The starting design is a nanobody that lies against a helical surface of a peptidase from an unclassified Pseudomonas.

Target: MPFTQLNQELRHDLKQAADLLNWCGVDLSKLSVRLSEAGREEDAQEALRIAQALQETEDKLTEYADEVRVGRIVRGKAE

Starting nanobody: QVQLQESGGGLVQAGDSLRLSCAASGRTSSIKGMGWFRQAPGKEREFVAASGSGNIYSDSVKGRFTISRNNAKNTVYLQMNSLKPEDTAVYYCVAVKLRYISEFVFKYAAAYWGQGTQVTVSS

Co-folded model of the target and the binder:
């Protein structure tokens, strides 16, 4: 029972972090388009590179959350 | 990582239709959008269409081309109707890892490119 509750909490935290990275990546991608439309092409491409890194991290956290769901990652008590 | 394989190209007459397919294999879960570029002889590569959170098209193909996606098969399709000699080009499948879909994102953040399939439209 305690490991099940800890695993539910861990999965929730990983999904919330992944969701934040998703929203940041999307918003930064939108900003990159606005920068490009304003003639700021190098800044636009830099913003896009950052958005790609955020999206890659989101994918990794999503994989970890799934591994928690199926029991390949288990959170134990450390006290 | 991801391989993209196009199919469906060929030689047709003006006014004909063709359907291109692009199947993705490998670590396809990272793909958030797929689309098409084309390159005619002596010209720069240009955006055609993309599908992800929505569908977008270049002005030159709006109303004639339709993009669709089968996520279960990791495949994108380009239905090309009312083909013109100006549509003659090598068509490249592209994929991005970003959820936000725009021509700019596909131009500068395409993570994977296919080998291309030739479409030739004779008058």

Residues are numbered sequentially along each chain, not by an antibody scheme. The binder's CDR3 loop supplies most of the interface, with Leu98, Tyr100, Phe104, Tyr108 and Ala109 resting on the helices. Its Lys32, Lys97 and Arg99 form salt bridges with target Asp59, Glu56 and Glu58, respectively. Every structure and effect on binding here is computed, not measured.

What happens with F104E+A109W?

Prediction: The modelled interaction gets weaker. Phe104 covers a largely nonpolar target patch of Ser32, Val33, Ser36, Ala44 and Leu48, whereas glutamate keeps only Val33. Trp109 takes over much of that patch and hydrogen-bonds to Ser32, but the pose shifts and binder Arg99 loses its hydrogen bond to target Asn22. Either substitution could be responsible.

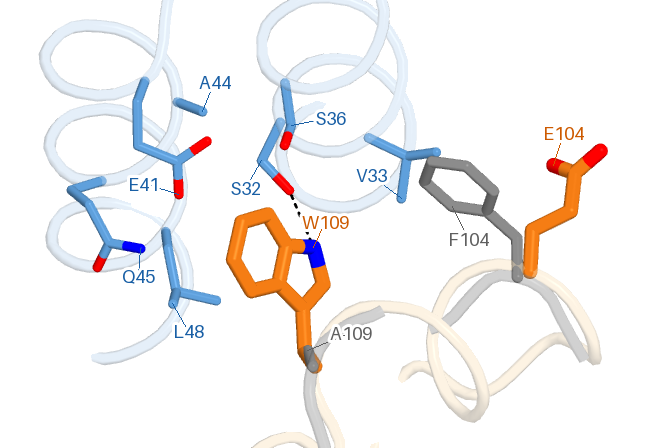
F104E+A109W near target Ser32, Val33 and Leu48, with the old binder laid onto the new pose, old side chains gray, new ones orange and target residues blue. Each close-up shows one of several predicted models, with close polar atoms joined by dashes; the text counts only contacts that most of the models share.

How does L98Y+A109M fare?

Prediction: Predicted binding is reduced. Leu98 originally fits against target Leu48, Ala51, Gln52 and Gln55, and binder Ala109 also meets Leu48. Larger side chains may crowd this helix, but the candidate cannot be placed reliably enough to tell.

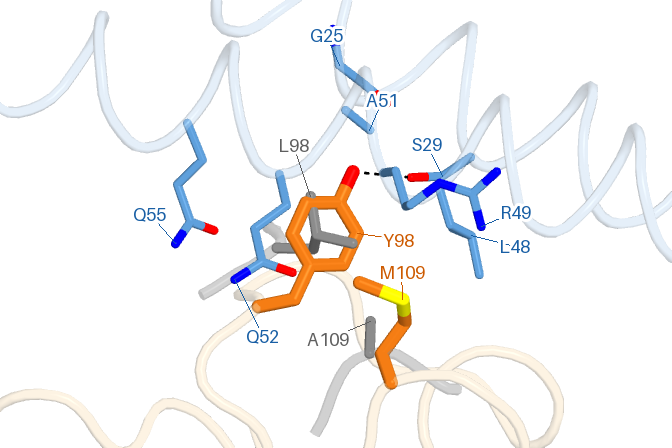
L98Y+A109M near target Leu48, Ala51, Gln52 and Gln55.

What about A109V alone?

Prediction: It is predicted to impair binding. A branched side chain replaces the methyl group lying against target Leu48. Space may be tight there, although the new contacts are uncertain.

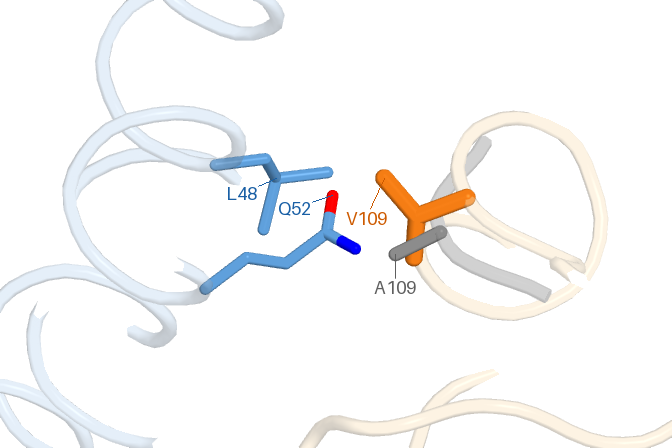
A109V beside target Leu48 and Gln52.

What does F104Y do?

Prediction: The modelled interaction gets stronger, making this the best design so far. The ring still lies on target Val33, Ser36 and Leu48, and Tyr104 adds hydrogen bonds to target Glu41 and Gln45. Its hydroxyl probably suits the polar rim of this nonpolar patch.

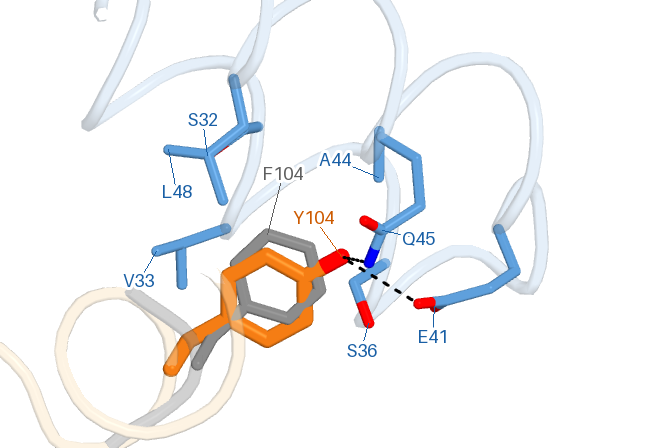
F104Y among target Val33, Ser36, Glu41, Gln45 and Leu48.

How does the Tyr104 design respond to R27Q?

Prediction: Predicted binding is essentially unchanged, and the substitution is not kept. In this design, Arg27 of CDR1 forms a salt bridge with target Glu63, while glutamine finds no lasting partner. The bridge may matter little, or added packing by binder Leu98 and Arg99 may offset its loss.

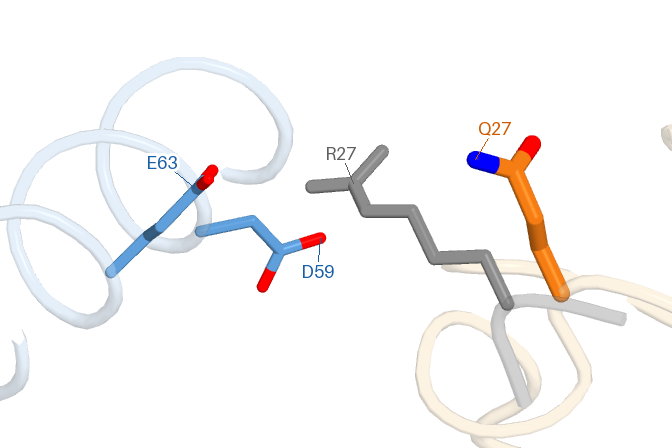
R27Q near target Asp59 and Glu63.

What comes of Y100W+A109Q?

Prediction: The predicted effect is strongly negative. Beforehand, Tyr100 rests on target Ser29 and Lys30, and Ala109 on target Leu48 and Gln52. Both replacements are bulkier, but with no dependable pose, contacts cannot explain the loss.

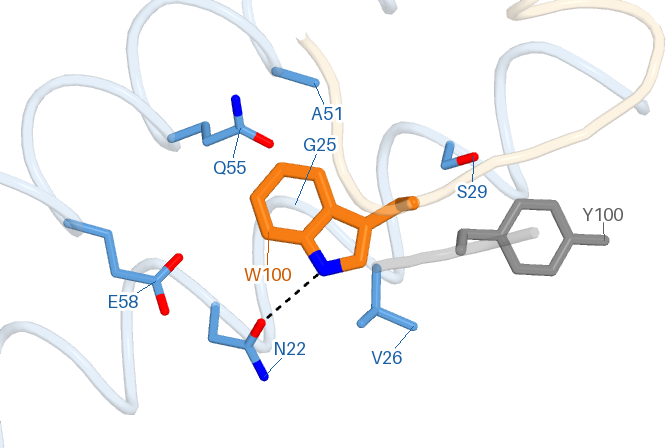
Y100W near target Asn22, Val26, Ser29 and Gln55.

And Y104S?

Prediction: This substitution is predicted to be harmful. Serine only grazes the target patch around Val33 and Leu48, and the hydrogen bonds to target Glu41 and Gln45 disappear. A hydroxyl apparently needs the ring, which both covers the patch and provides the reach to those partners.

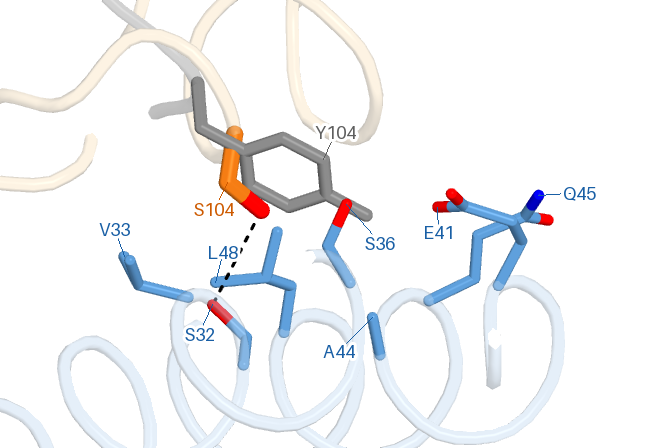
Y104S among target Val33, Glu41, Gln45 and Leu48.

What is the effect of Y108H+A111D?

Prediction: Predicted binding is improved, and both substitutions are carried forward. Tyr108 leans on target Gln45, whereas histidine only brushes it, Glu41 and Leu48. Asp111 lightly meets target Gln52, where alanine has no steady contact. Binder Leu98 gains packing against target Leu48, while Tyr104 loses its hydrogen bond to Gln45. These mixed changes do not clearly explain the gain or single out either substitution.

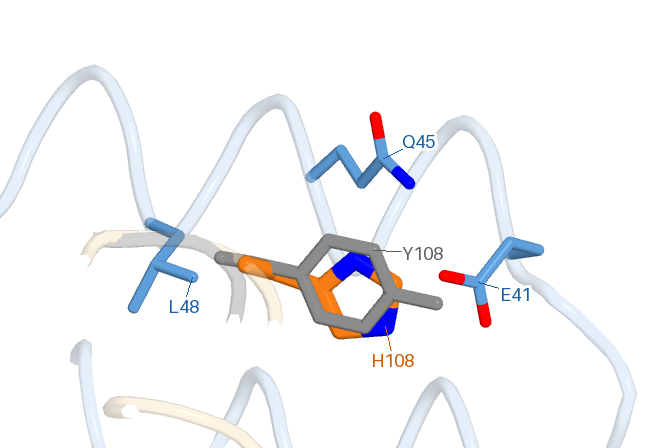
Y108H beside target Glu41, Gln45 and Leu48.

Where does L98V+Y100F lead?

Prediction: The modelled interaction gets much weaker. The shorter Val98 keeps target Ala51, Gln52 and Gln55 but no longer reaches Leu48. Phe100 sits on target Ser29 and Lys30 just as tyrosine does. Lost reach or the missing hydroxyl could matter, though the contacts change little for so large a drop.

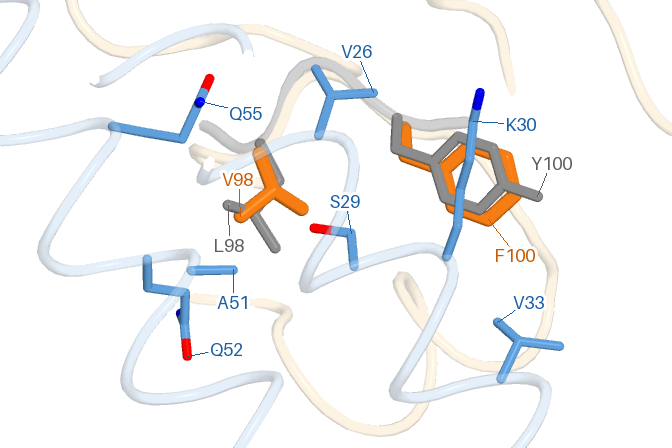
L98V+Y100F near target Ser29, Lys30, Ala51, Gln52 and Gln55.

How about I101V?

Prediction: It is predicted to be harmless but no help, so Ile101 stays. Neither side chain holds a contact with the target, which probably explains why trimming it matters so little.

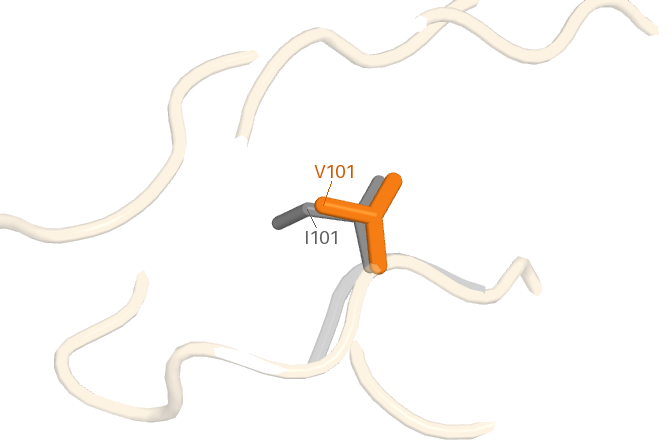
I101V, with no target residue close enough to draw.

What does A109S bring?

Prediction: The predicted effect is negative. Serine gives up alanine's contacts with target Leu48 and Gln52. Binder Leu98 also slips off Leu48, though binder Val105 gains contact there. Together with the valine result, this suggests that position 109 needs to be both small and nonpolar.

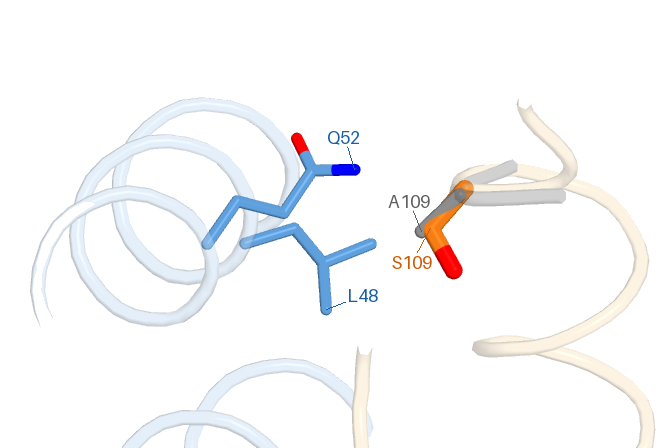
A109S beside target Leu48 and Gln52.

How does S30N compare with the best design so far?

Prediction: Predicted binding stays about the same, and Ser30 remains. Asparagine settles against target Asp59, which serine only skims, but this closer contact brings no evident benefit.

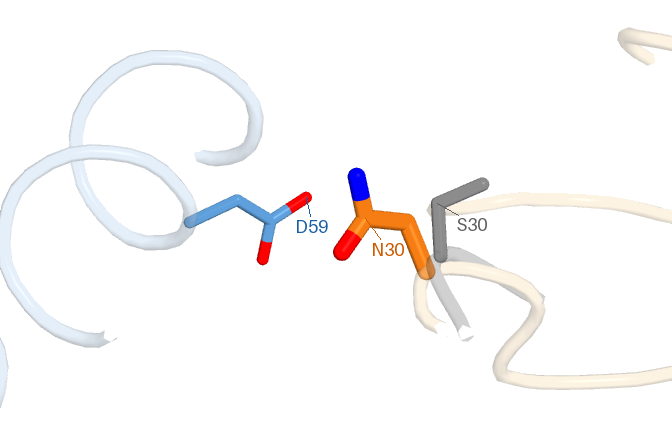
S30N beside target Asp59.

What follows from S58A+A109S?

Prediction: The pair is predicted to impair binding. Binder position 58, in CDR2, has no stable target contact as either residue. Ser109 again lets go of target Leu48 and Gln52, and since A109S is unfavorable alone, it is the likelier cause.

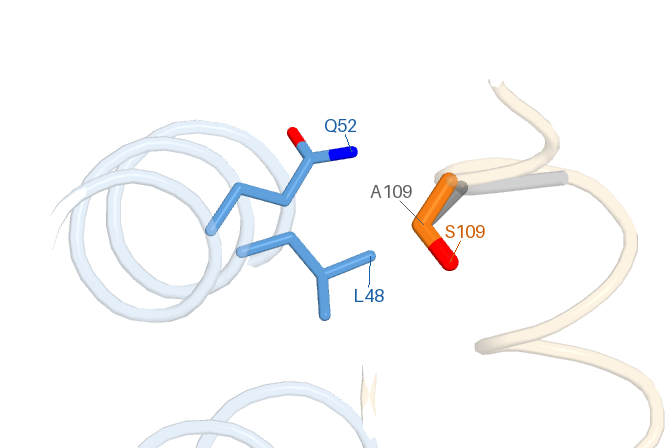
A109S with target Leu48 and Gln52.

What about S102H+Y104P?

Prediction: Predicted binding is sharply reduced. Ser102 hardly reaches target Val33, but Tyr104 covers the patch around it and hydrogen-bonds to target Glu41. Proline removes that aromatic ring and hydroxyl and may distort the loop. The candidate has no trustworthy pose, however, and the histidine may contribute too.

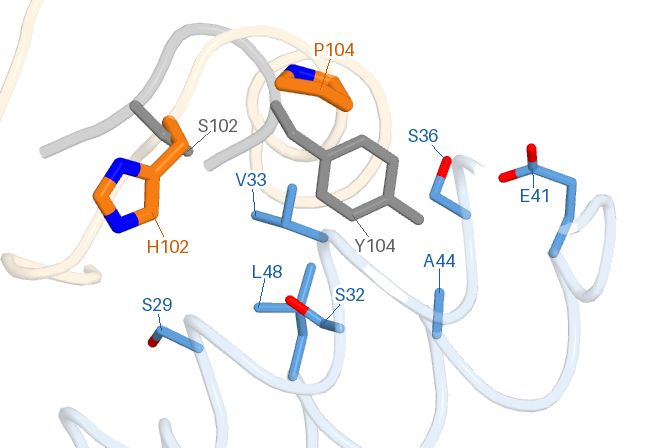
S102H+Y104P near target Ser29, Val33, Glu41 and Leu48.

How does S30I+G33I turn out?

Prediction: The predicted effect is positive, and this candidate becomes the best design so far. Ile30 lies against target Asp59 more fully than serine does, and binder Tyr100 gains contact with target Val33. Binder position 33 makes no steady contact before or after, though replacing a flexible glycine might influence loop shape. Asn30 also reaches Asp59 without benefit, so that contact alone is an unconvincing explanation, and neither substitution can be credited separately.

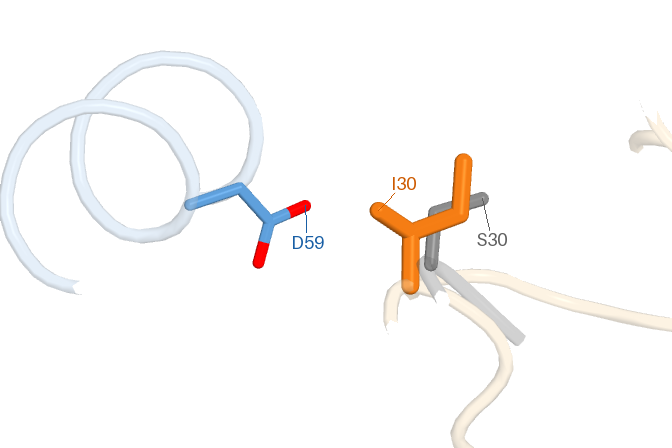
S30I beside target Asp59.

What does R99L+Y100H do to this design?

Prediction: The modelled interaction gets weaker. Arg99 hydrogen-bonds to target Asn22 and Gln55 and pairs with Glu58, and leucine trades all this for nonpolar contact with target Val26. His100 retains target Ser29 and Lys30 but loses Val33. The lost polar network is a plausible cause, as is the smaller ring.

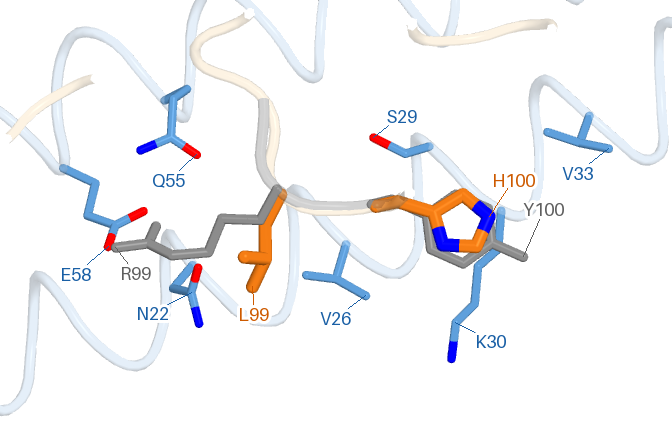
R99L+Y100H near target Asn22, Val26, Ser29, Lys30 and Glu58.

What happens with S102I+A109Q?

Prediction: The pair is predicted to be harmful. Ile102 meets target Ser29, replacing serine's faint touch on Val33. Gln109 keeps target Leu48 and hydrogen-bonds to Gln45, but leaves Gln52. Meanwhile, CDR1 loses its salt bridges to target Asp59 and Glu63, along with the Ile30 contact. Those losses may outweigh the new CDR3 contacts.

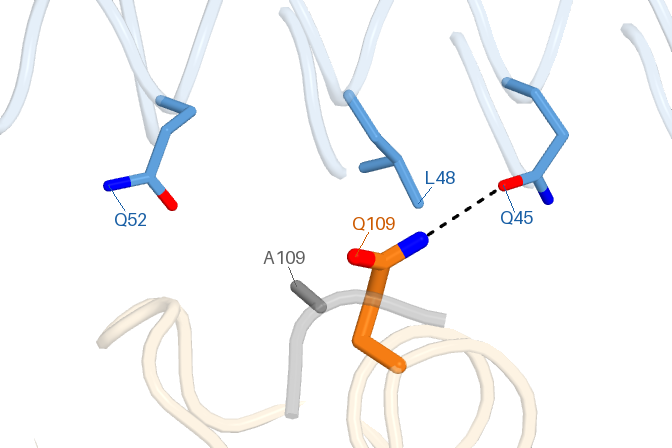
A109Q beside target Gln45, Leu48 and Gln52.

Which design is best overall?

It carries S30I+G33I+F104Y+Y108H+A111D. Its predicted binding is far stronger than the starting design's, and its interface is modelled with moderate confidence.

Final nanobody: QVQLQESGGGLVQAGDSLRLSCAASGRTSIIKIMGWFRQAPGKEREFVAASGSGNIYSDSVKGRFTISRNNAKNTVYLQMNSLKPEDTAVYYCVAVKLRYISEYVFKHAADYWGQGTQVTVSS

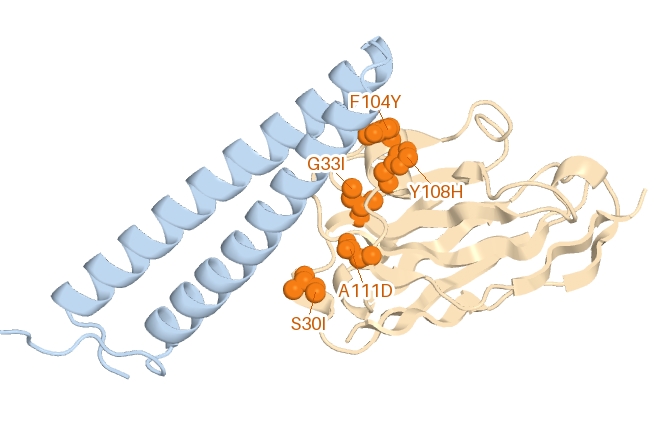
The whole final complex, with the target pale blue, the binder pale orange and side chains that differ from the start as orange spheres.

What does this target want from a binder?

The predictions favor a CDR3 that covers the nonpolar surface around target Val33 and Leu48 while meeting its polar edges. On the binder, that means tyrosine at 104, with its ring on the patch and its hydroxyl at target Glu41, and a small, nonpolar alanine at 109. They also favor keeping Leu98 for its nonpolar reach, Arg99 for its hydrogen bonds and salt bridge, and Tyr100 for its ring packing, although these are changed only in pairs. Binder Lys32 and Lys97 complement the target's acidic stretch but are untested, while Arg27 appears dispensable. Y108H+A111D and S30I+G33I are each favored as a pair.

The predictions argue against removing the aromatic ring at 104, making 109 larger or polar, and disturbing positions 98 to 100.